# Designing a nanobody against 2-hydroxymuconate tautomerase

The target is 2-hydroxymuconate tautomerase from Pseudomonas: MRSVRSLREMPYIEVYDFAANVEQRRAATQEITDSLCAAYGISKDIVTLFFQRVEPDGYGHGGRFGAAAEAQRIFIKIHAYPRFDQMRRLAADAVTQAVVRAYGVPAEAIALYFIERPPSQVAHAGVLAGD

The starting nanobody, numbered sequentially along its chain: QVQLQESGGGLVQAGGSLRLSCAASGTTIRILINGWYRQAPGKEREFVAAIADDGGTNYADSVKGRFTISRDNAKNTVYLQMNSLKPEDTAVYYCAVLALRRGSGDVKEYWGQGTQVTVSS

Folding the sequences together gives this model.
């Protein structure tokens, strides 16, 4: 039986964190991946995470720079194909709680951005996924 | 345009089963994801289940273990098998798709008209 060809989704997540140690990032990798997979019904084998440490002189908030920007926030970008709104709501809650558990920070310190790309704007191995 | 036709709703006793179907017709391009939603009187529409192009599934916690979404690609039809029905499952059930339009790359959301499911106690 010839299966229907997959749209070859390769979702990835960018995590901007502060002074995280290896154990926090290890936990975040597992917890965030599991949470997104449960919310989106996808295999963990296709999900990639990138961690980007924010240095003190690389952060600003509320018009304040560096150490003066007291309300440090962990920003997360989730790049995936479009989903129904409720699936994003499930992902927002589950991923936020995963970050709370992994980093020990309050939910108020966490922001998630969903960056949805149609398959026509994603390429895998040189081929557009929508082709 | 994609048109969605739900069927299989009706009246059923608590503990019973129903199978909903959603057939897609019209100008079909590529369905990225099929989904089912429901809306009870006086409540917001809520997510029930979804099945992605690669077969991956997702369910609301309230229906896990009781409902199963599946797809027959030959018939361009998605199904919702509803077992162990409870009065709380009473709602209008809507089929929805996110469809990829070939060439343009746009993704559009389409909805069916809904089918009533009533679970008596």
């Amino acid at each position: 039986m010839r299966s229907v060809r997959s749209l070859r989704e390769m979702p990835y997540i960018e995590v901007y964190d502060f002074a995280a140690n290896v154990e926090q990032r290890r936990a975040a990798t597992q917890e965030i991946t599991d949470s997104l997979c449960a919310a989106y019904g996808i295999s963990k084998d296709i999900v990639t995470l990138f961690f980007q440490r924010v240095e003190p002189d690389g952060y600003g908030h509320g018009g304040r720079f560096g150490a003066a920007a007291e309300a440090q926030r962990i920003f997360i970008k989730i790049h995936a194909y479009p989903r129904f709104d409720q699936m994003r709501r499930l992902a927002a809650d589950a991923v936020t709680q995963a970050v709370v558990r992994a980093y020990g920070v309050p939910a108020e310190a966490i922001a998630l951005y969903f960056i949805e790309r149609p398959p026509s704007q994603v390429a895998h191995a040189g081929v557009l996924a929508g082709d | 345009q994609v048109q969605l036709q739900e069927s299989g709703g009706g009246l059923v006793q608590a503990g019973g089963s129903l199978r909903l179907s959603c057939a897609a017709s019209g100008t079909t391009i590529r369905i990225l994801i099929n989904g089912w939603y429901r809306q009870a009187p006086g409540k917001e529409r809520e997510f029930v289940a979804a099945i992605a192009d690669d077969g991956g599934t997702n369910y609301a916690d309230s229906v896990k273990g009781r409902f199963t979404i599946s797809r027959d690609n030959a018939k361009n039809t998605v199904y919702l098998q509803m077992n162990s029905l409870k009065p709380e499952d009473t709602a209008v059930y809507y089929c929805a798709v996110l469809a990829l339009r070939r060439g343009s790359g746009d993704v559009k959301e389409y909805w069916g008209q809904g089918t009533q499911v009533t679970v008596s106690s």

All structures here are modelled, and every verdict on binding is a prediction drawn from them rather than a measurement.

## CDR1 and CDR2

What happens when the nanobody takes Arg30→Ile and Ile33→Thr in CDR1?

Result: The pair is computed to be unfavorable, so the starting design remains the baseline. Ile30 reaches target Leu7 and Gly130, where arginine had no stable partner, but the smaller Thr33 keeps only target Phe84 and gives up Met87. CDR3 also loses contact with target Pro82 and a hydrogen bond to Ser120. Either substitution could be responsible.

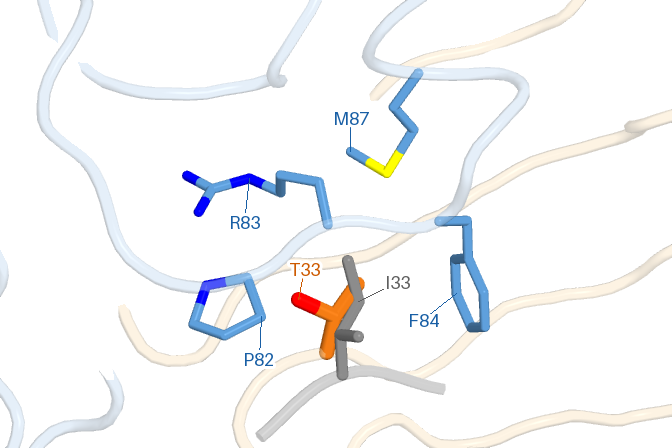
Ile33→Thr near target Phe84 and Met87, with the old side chain gray, the new one orange and target residues blue. Only one of the repeated predictions is pictured each time, with dashes for its possible hydrogen bonds; the description keeps to bonds found in a majority of the models.

What about Ala52→Asn in CDR2?

Result: This substitution is computed to be strongly favorable and becomes the baseline. Alanine made no lasting contact, whereas asparagine hydrogen-bonds to the backbone of target Tyr40 and Gly41. Its amide probably anchors CDR2 by pairing with exposed backbone groups, which a methyl cannot do.

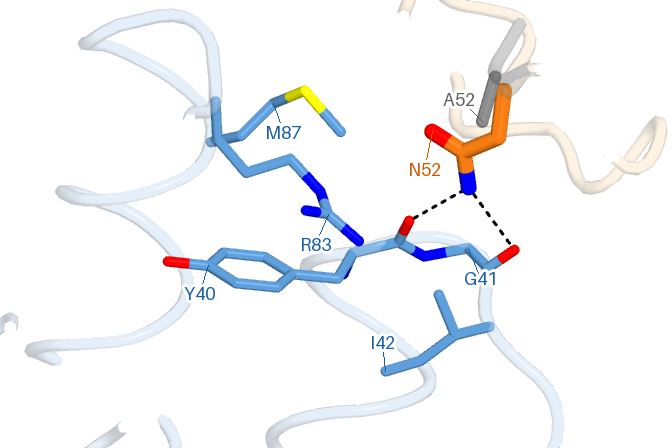
Ala52→Asn beside target Tyr40, Gly41 and Arg83.

## CDR3 and its neighboring loops

How do Asn34→Gly in CDR1 and Leu98→Asn in CDR3 fare?

Result: Together they are computed to be neutral, and neither is kept. Position 34 only grazes target Phe84 in either form. Asn98 retains leucine's contact with that ring but loses target Arg83, suggesting some tolerance for a polar residue of similar size.

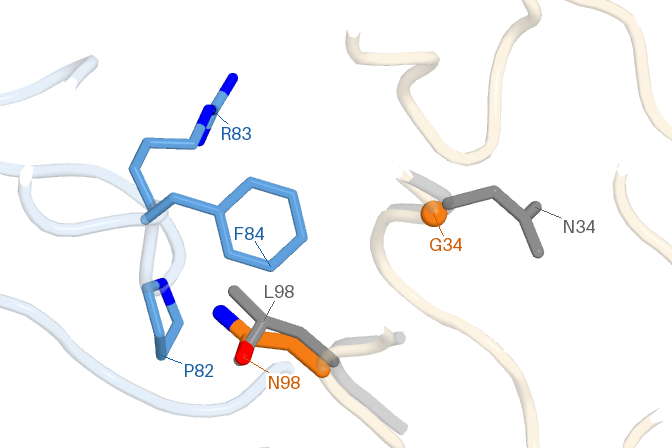
Leu98→Asn and Asn34→Gly near target Pro82, Arg83 and Phe84.

What follows from Gly35→Asp, Gly56→Thr and Leu100→Thr, one in each CDR?

Result: The variant is computed to be strongly unfavorable and is dropped. No reliable bound arrangement emerges, so only the old contacts can be read. Gly35 and Gly56 brush target Phe84 and Gly41 respectively, while Leu100 rests against target Pro119 and Gly130. Crowding, a charge near Phe84 or lost hydrophobic contact could each contribute.

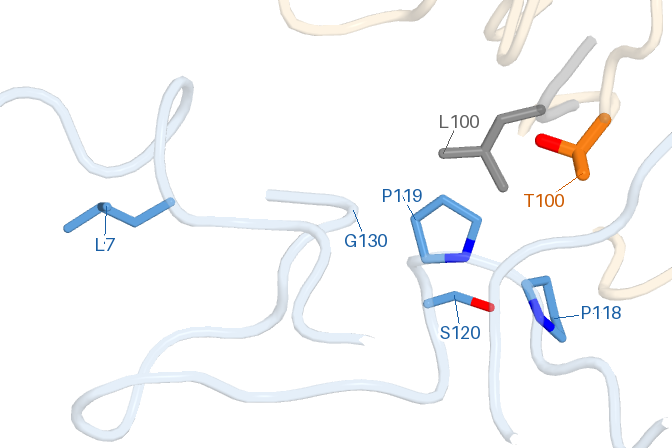
Leu100→Thr with target Pro119, Ser120 and Gly130.

Does Leu98→Ile matter on its own?

Result: It is computed to be neutral, leaving the baseline in place. Isoleucine adds target Pro82 to leucine's contacts with Arg83 and Phe84, and framework Tyr37 gains a hydrogen bond to target Asp85. The extra contacts bring no clear predicted benefit.

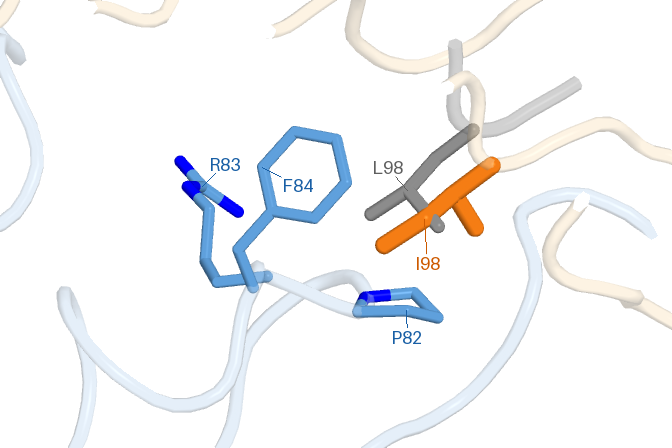
Leu98→Ile beside target Pro82, Arg83 and Phe84.

And if Leu98→Ile comes with Asn58→Val in CDR2?

Result: This pair is computed to be favorable, and both substitutions enter the baseline. Ile98 makes the same contacts as when tried alone, which points to Val58 as the likely source of the gain. Valine trades asparagine's hydrogen bonds to the backbone of target Ala38 and Ala39 for contact with Tyr40. Covering that aromatic residue may be worth more than polar bonds that compete with water.

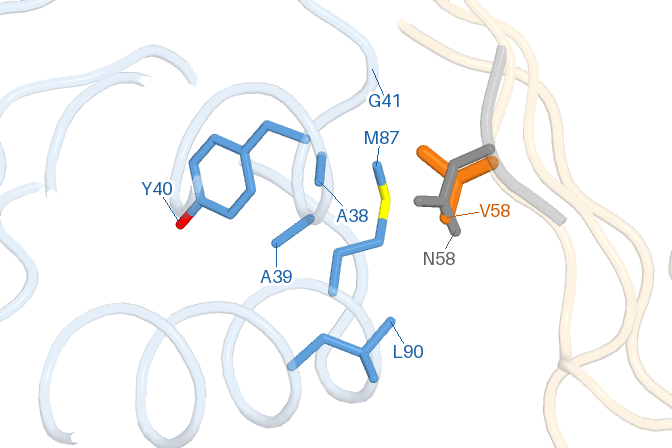
Asn58→Val near target Ala38, Ala39 and Tyr40.

## Around target Pro119, Tyr40 and Leu7

What do Leu32→Phe, Gly56→Val and Leu100→Pro do together?

Result: They are computed to be strongly unfavorable and are discarded. Phe32 keeps leucine's contact with target Pro119 and Val56 presses closer to target Gly41, but Pro100 loses hold of target Pro119 and Gly130. Asn52 and Val58 both let go of target Tyr40, and the nanobody's Glu109 ends up near the like charge of target Asp85. Added bulk or proline's rigid backbone may shift the whole fit.

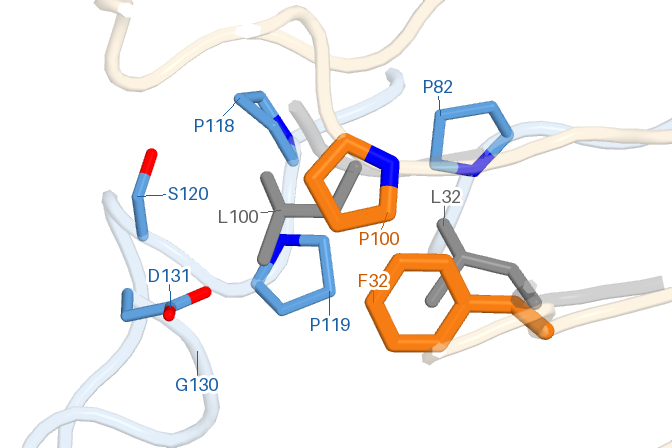
Leu32→Phe and Leu100→Pro near target Pro82, Pro119 and Gly130.

What is the effect of Arg30→Ser, Ile33→Met and Val58→Asn?

Result: The set is computed to be unfavorable, and the baseline stands. Ser30 lacks arginine's hydrogen bond to the backbone of target Ala129, while Met33 adds contact with target Arg83. Asn58 recovers its bonds to target Ala38 and Ala39 but leaves Tyr40. That fits a preference for valine, though this variant cannot isolate it.

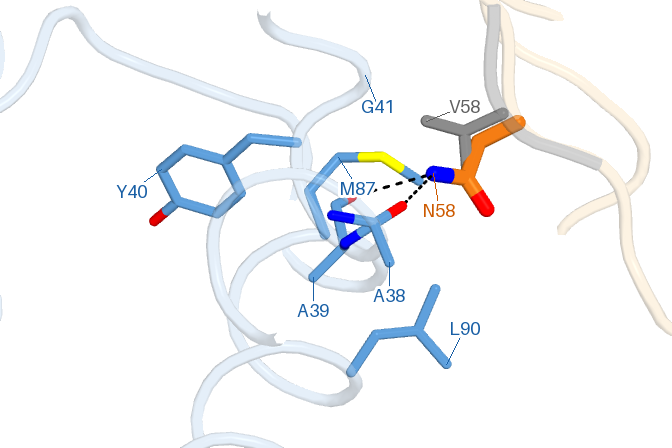
Val58→Asn beside target Ala38, Ala39, Tyr40 and Met87.

How does the nanobody respond to Ile33→Val and Asp53→Asn?

Result: The change is computed to be neutral and is not carried forward. The shorter Val33 keeps target Phe84 but loses Met87. In CDR2, Asn53 meets target Leu7, where aspartate had no stable contact. Gains and losses may cancel, or both may be minor.

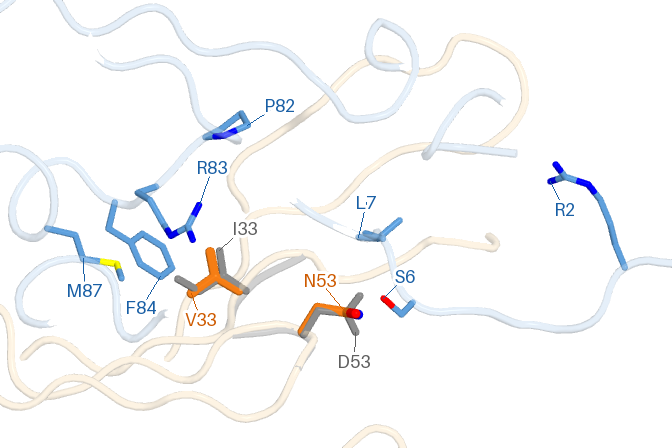
Ile33→Val and Asp53→Asn with target Leu7, Phe84 and Met87.

What does Leu32→Met do alone?

Result: This too is computed to be neutral, so leucine stays. The longer, flexible methionine keeps target Pro119 and also reaches Leu7 and Tyr81, while the nanobody's Arg30 loses its bond to target Ala129. Broader contact alone does not improve predicted binding.

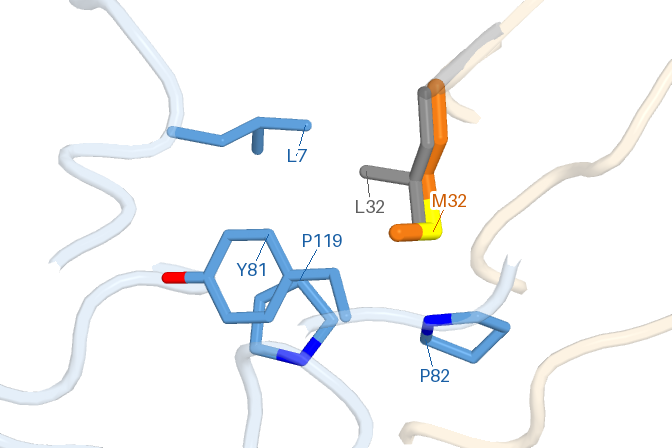
Leu32→Met among target Leu7, Tyr81 and Pro119.

What about Asp54→Leu and Gly56→Ser in CDR2?

Result: The pair is computed to be unfavorable and is set aside. Position 54 stays peripheral, skimming target Ser6 instead of Gly41. Ser56 gains a hydrogen bond to the backbone of target Gly41, but Asn52 loses its bond to target Tyr40. A side chain at 56 may disturb that anchor, or leucine may be left exposed to water.

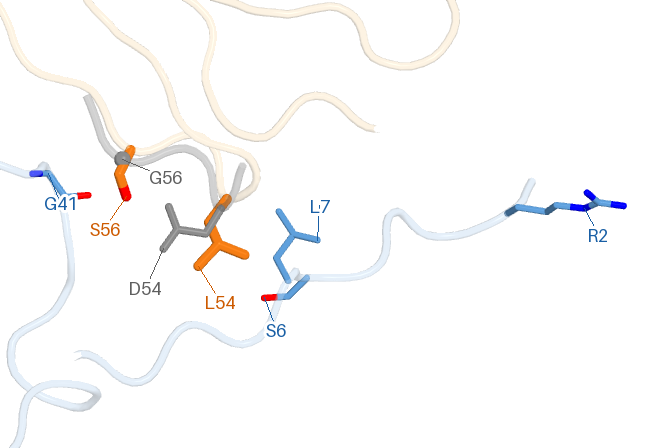
Gly56→Ser and Asp54→Leu near target Ser6, Leu7 and Gly41.

Do Arg30→Gln in CDR1 and Gly105→Glu in CDR3 shift the balance?

Result: They are computed to be neutral, and the baseline is unchanged. Gln30 lies against target Leu7 instead of bonding to Ala129. Glu105 hydrogen-bonds to target Gln121, replacing glycine's backbone bond to Ser120. Leu100 also loses target Pro119 and Gly130, so those contacts appear replaceable.

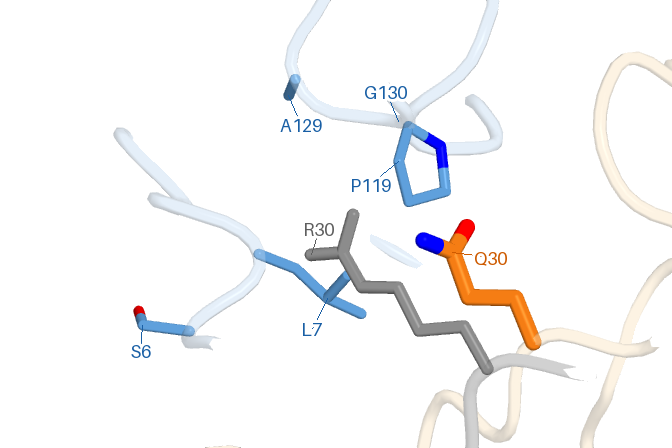
Arg30→Gln near target Leu7, Ala129 and Gly130.

## CDR1 and the target's Tyr81–Phe84 loop

How do Leu32→Pro and Ile98→Leu fare?

Result: This variant is computed to be unfavorable and is not kept. Pro32 no longer holds target Pro119, and Leu98 gives up target Pro82. Since leucine and isoleucine at 98 performed alike earlier, proline is the likelier cause, perhaps through shorter reach or a constrained CDR1 backbone.

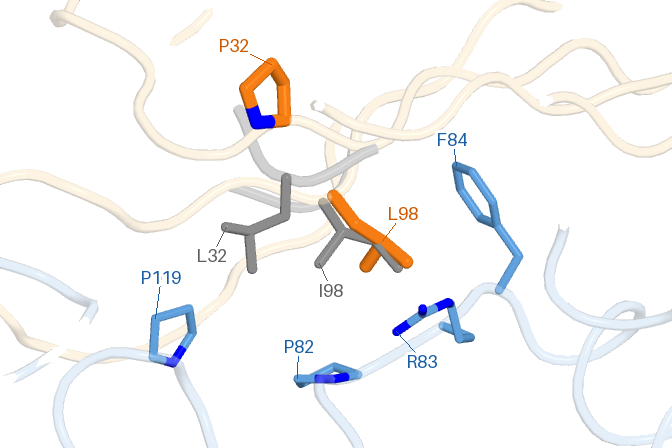
Ile98→Leu and Leu32→Pro with target Pro82, Phe84 and Pro119.

What happens with Leu32→Met, Ile33→Thr and Asn34→Gly side by side?

Result: The trio is computed to be favorable and becomes the baseline. Met32 again spans target Leu7, Tyr81 and Pro119, Thr33 keeps target Phe84 but loses Met87, and Gly34 still only grazes Phe84. Elsewhere, Asn52 gains a hydrogen bond to target Arg83 and Tyr37 meets target Gln86. Each substitution has appeared before without a gain, so the benefit may depend on context, perhaps with smaller residues at 33 and 34 letting the loop settle.

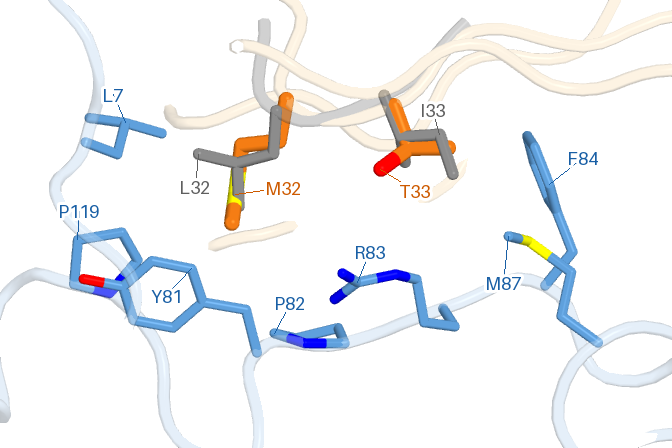
Ile33→Thr and Leu32→Met near target Leu7, Tyr81, Phe84 and Pro119.

What comes of Arg30→Ser, Asp53→Phe and Ile98→Gly?

Result: The combination is computed to be strongly unfavorable and is dropped. Ser30 loses arginine's contacts with target Arg5 and Leu7. Phe53 touches target Leu7 and Tyr81 but cannot make aspartate's hydrogen bond to the Leu7 backbone. Gly98 gives up nearly all of isoleucine's contact with target Pro82, Arg83 and Phe84, and framework Tyr37 also leaves Phe84. A gap beside that ring is a plausible cause, though the substitutions cannot be separated.

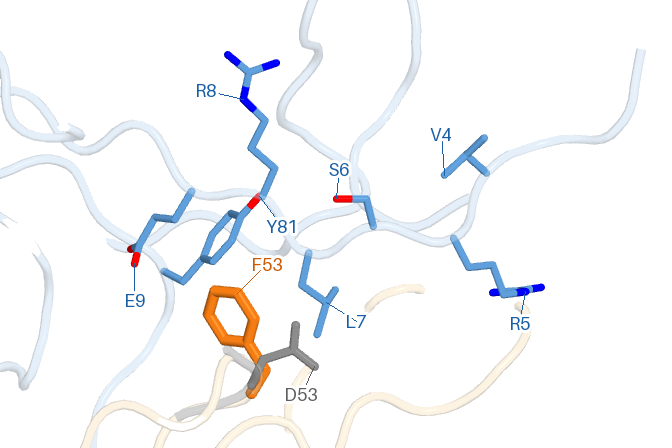
Asp53→Phe near target Arg5, Leu7 and Tyr81.

What about Thr57→Ile in CDR2 with Ile98→Leu?

Result: These are computed to be neutral, and the baseline holds. Position 57 has only glancing contact with target Gly41 either way. Leu98 loses target Pro82 but keeps Arg83 and Phe84, again suggesting that either isomer serves.

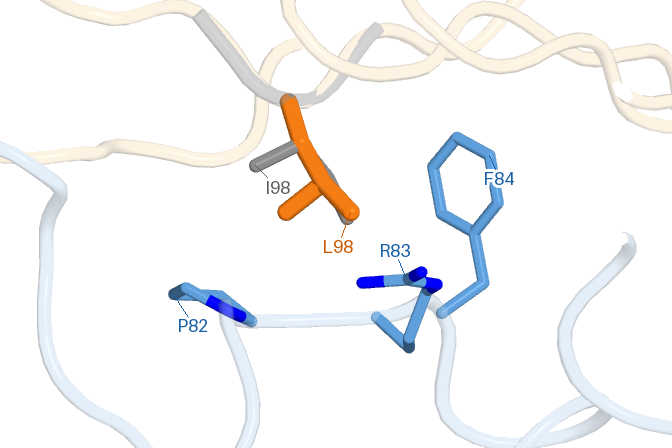
Ile98→Leu beside target Pro82, Arg83 and Phe84.

## What this target wants from a binder

The best design carries Leu32→Met, Ile33→Thr, Asn34→Gly, Ala52→Asn, Asn58→Val and Leu98→Ile. It has a confidently modelled interface and is computed to be far more favorable than the start.

Its sequence is: QVQLQESGGGLVQAGGSLRLSCAASGTTIRIMTGGWYRQAPGKEREFVAAINDDGGTVYADSVKGRFTISRDNAKNTVYLQMNSLKPEDTAVYYCAVIALRRGSGDVKEYWGQGTQVTVSS

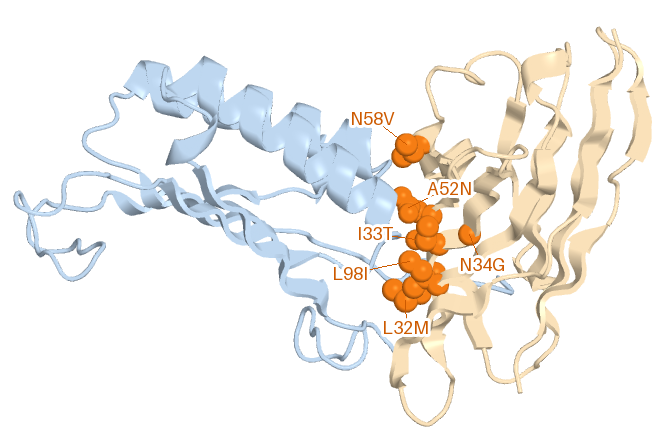
The final complex, with the target pale blue, the nanobody pale orange and side chains that differ from the start as orange spheres.

The predictions favor a largely nonpolar cradle for target Phe84, formed by the nanobody's Thr33, Tyr37, Ala50, Ala96, Ile98 and Glu109, with Phe47 covering neighboring target Gln86 and Met87. Position 98 accepts isoleucine or leucine, and apparently asparagine.

In CDR2, they most clearly favor asparagine at 52, bonding to the backbone of target Tyr40 and Gly41, followed by a small hydrophobic residue at 58 against Tyr40. In CDR1, they favor methionine at 32, reaching target Leu7, Tyr81 and Pro119, when accompanied by Thr33 and Gly34.

The predictions argue against proline at 32 or 100, replacing Gly56, aspartate at 35, glycine at 98, phenylalanine at 53, and serine or isoleucine at 30. Each appears only alongside other substitutions, so these are cautions about likely causes of weaker predicted binding.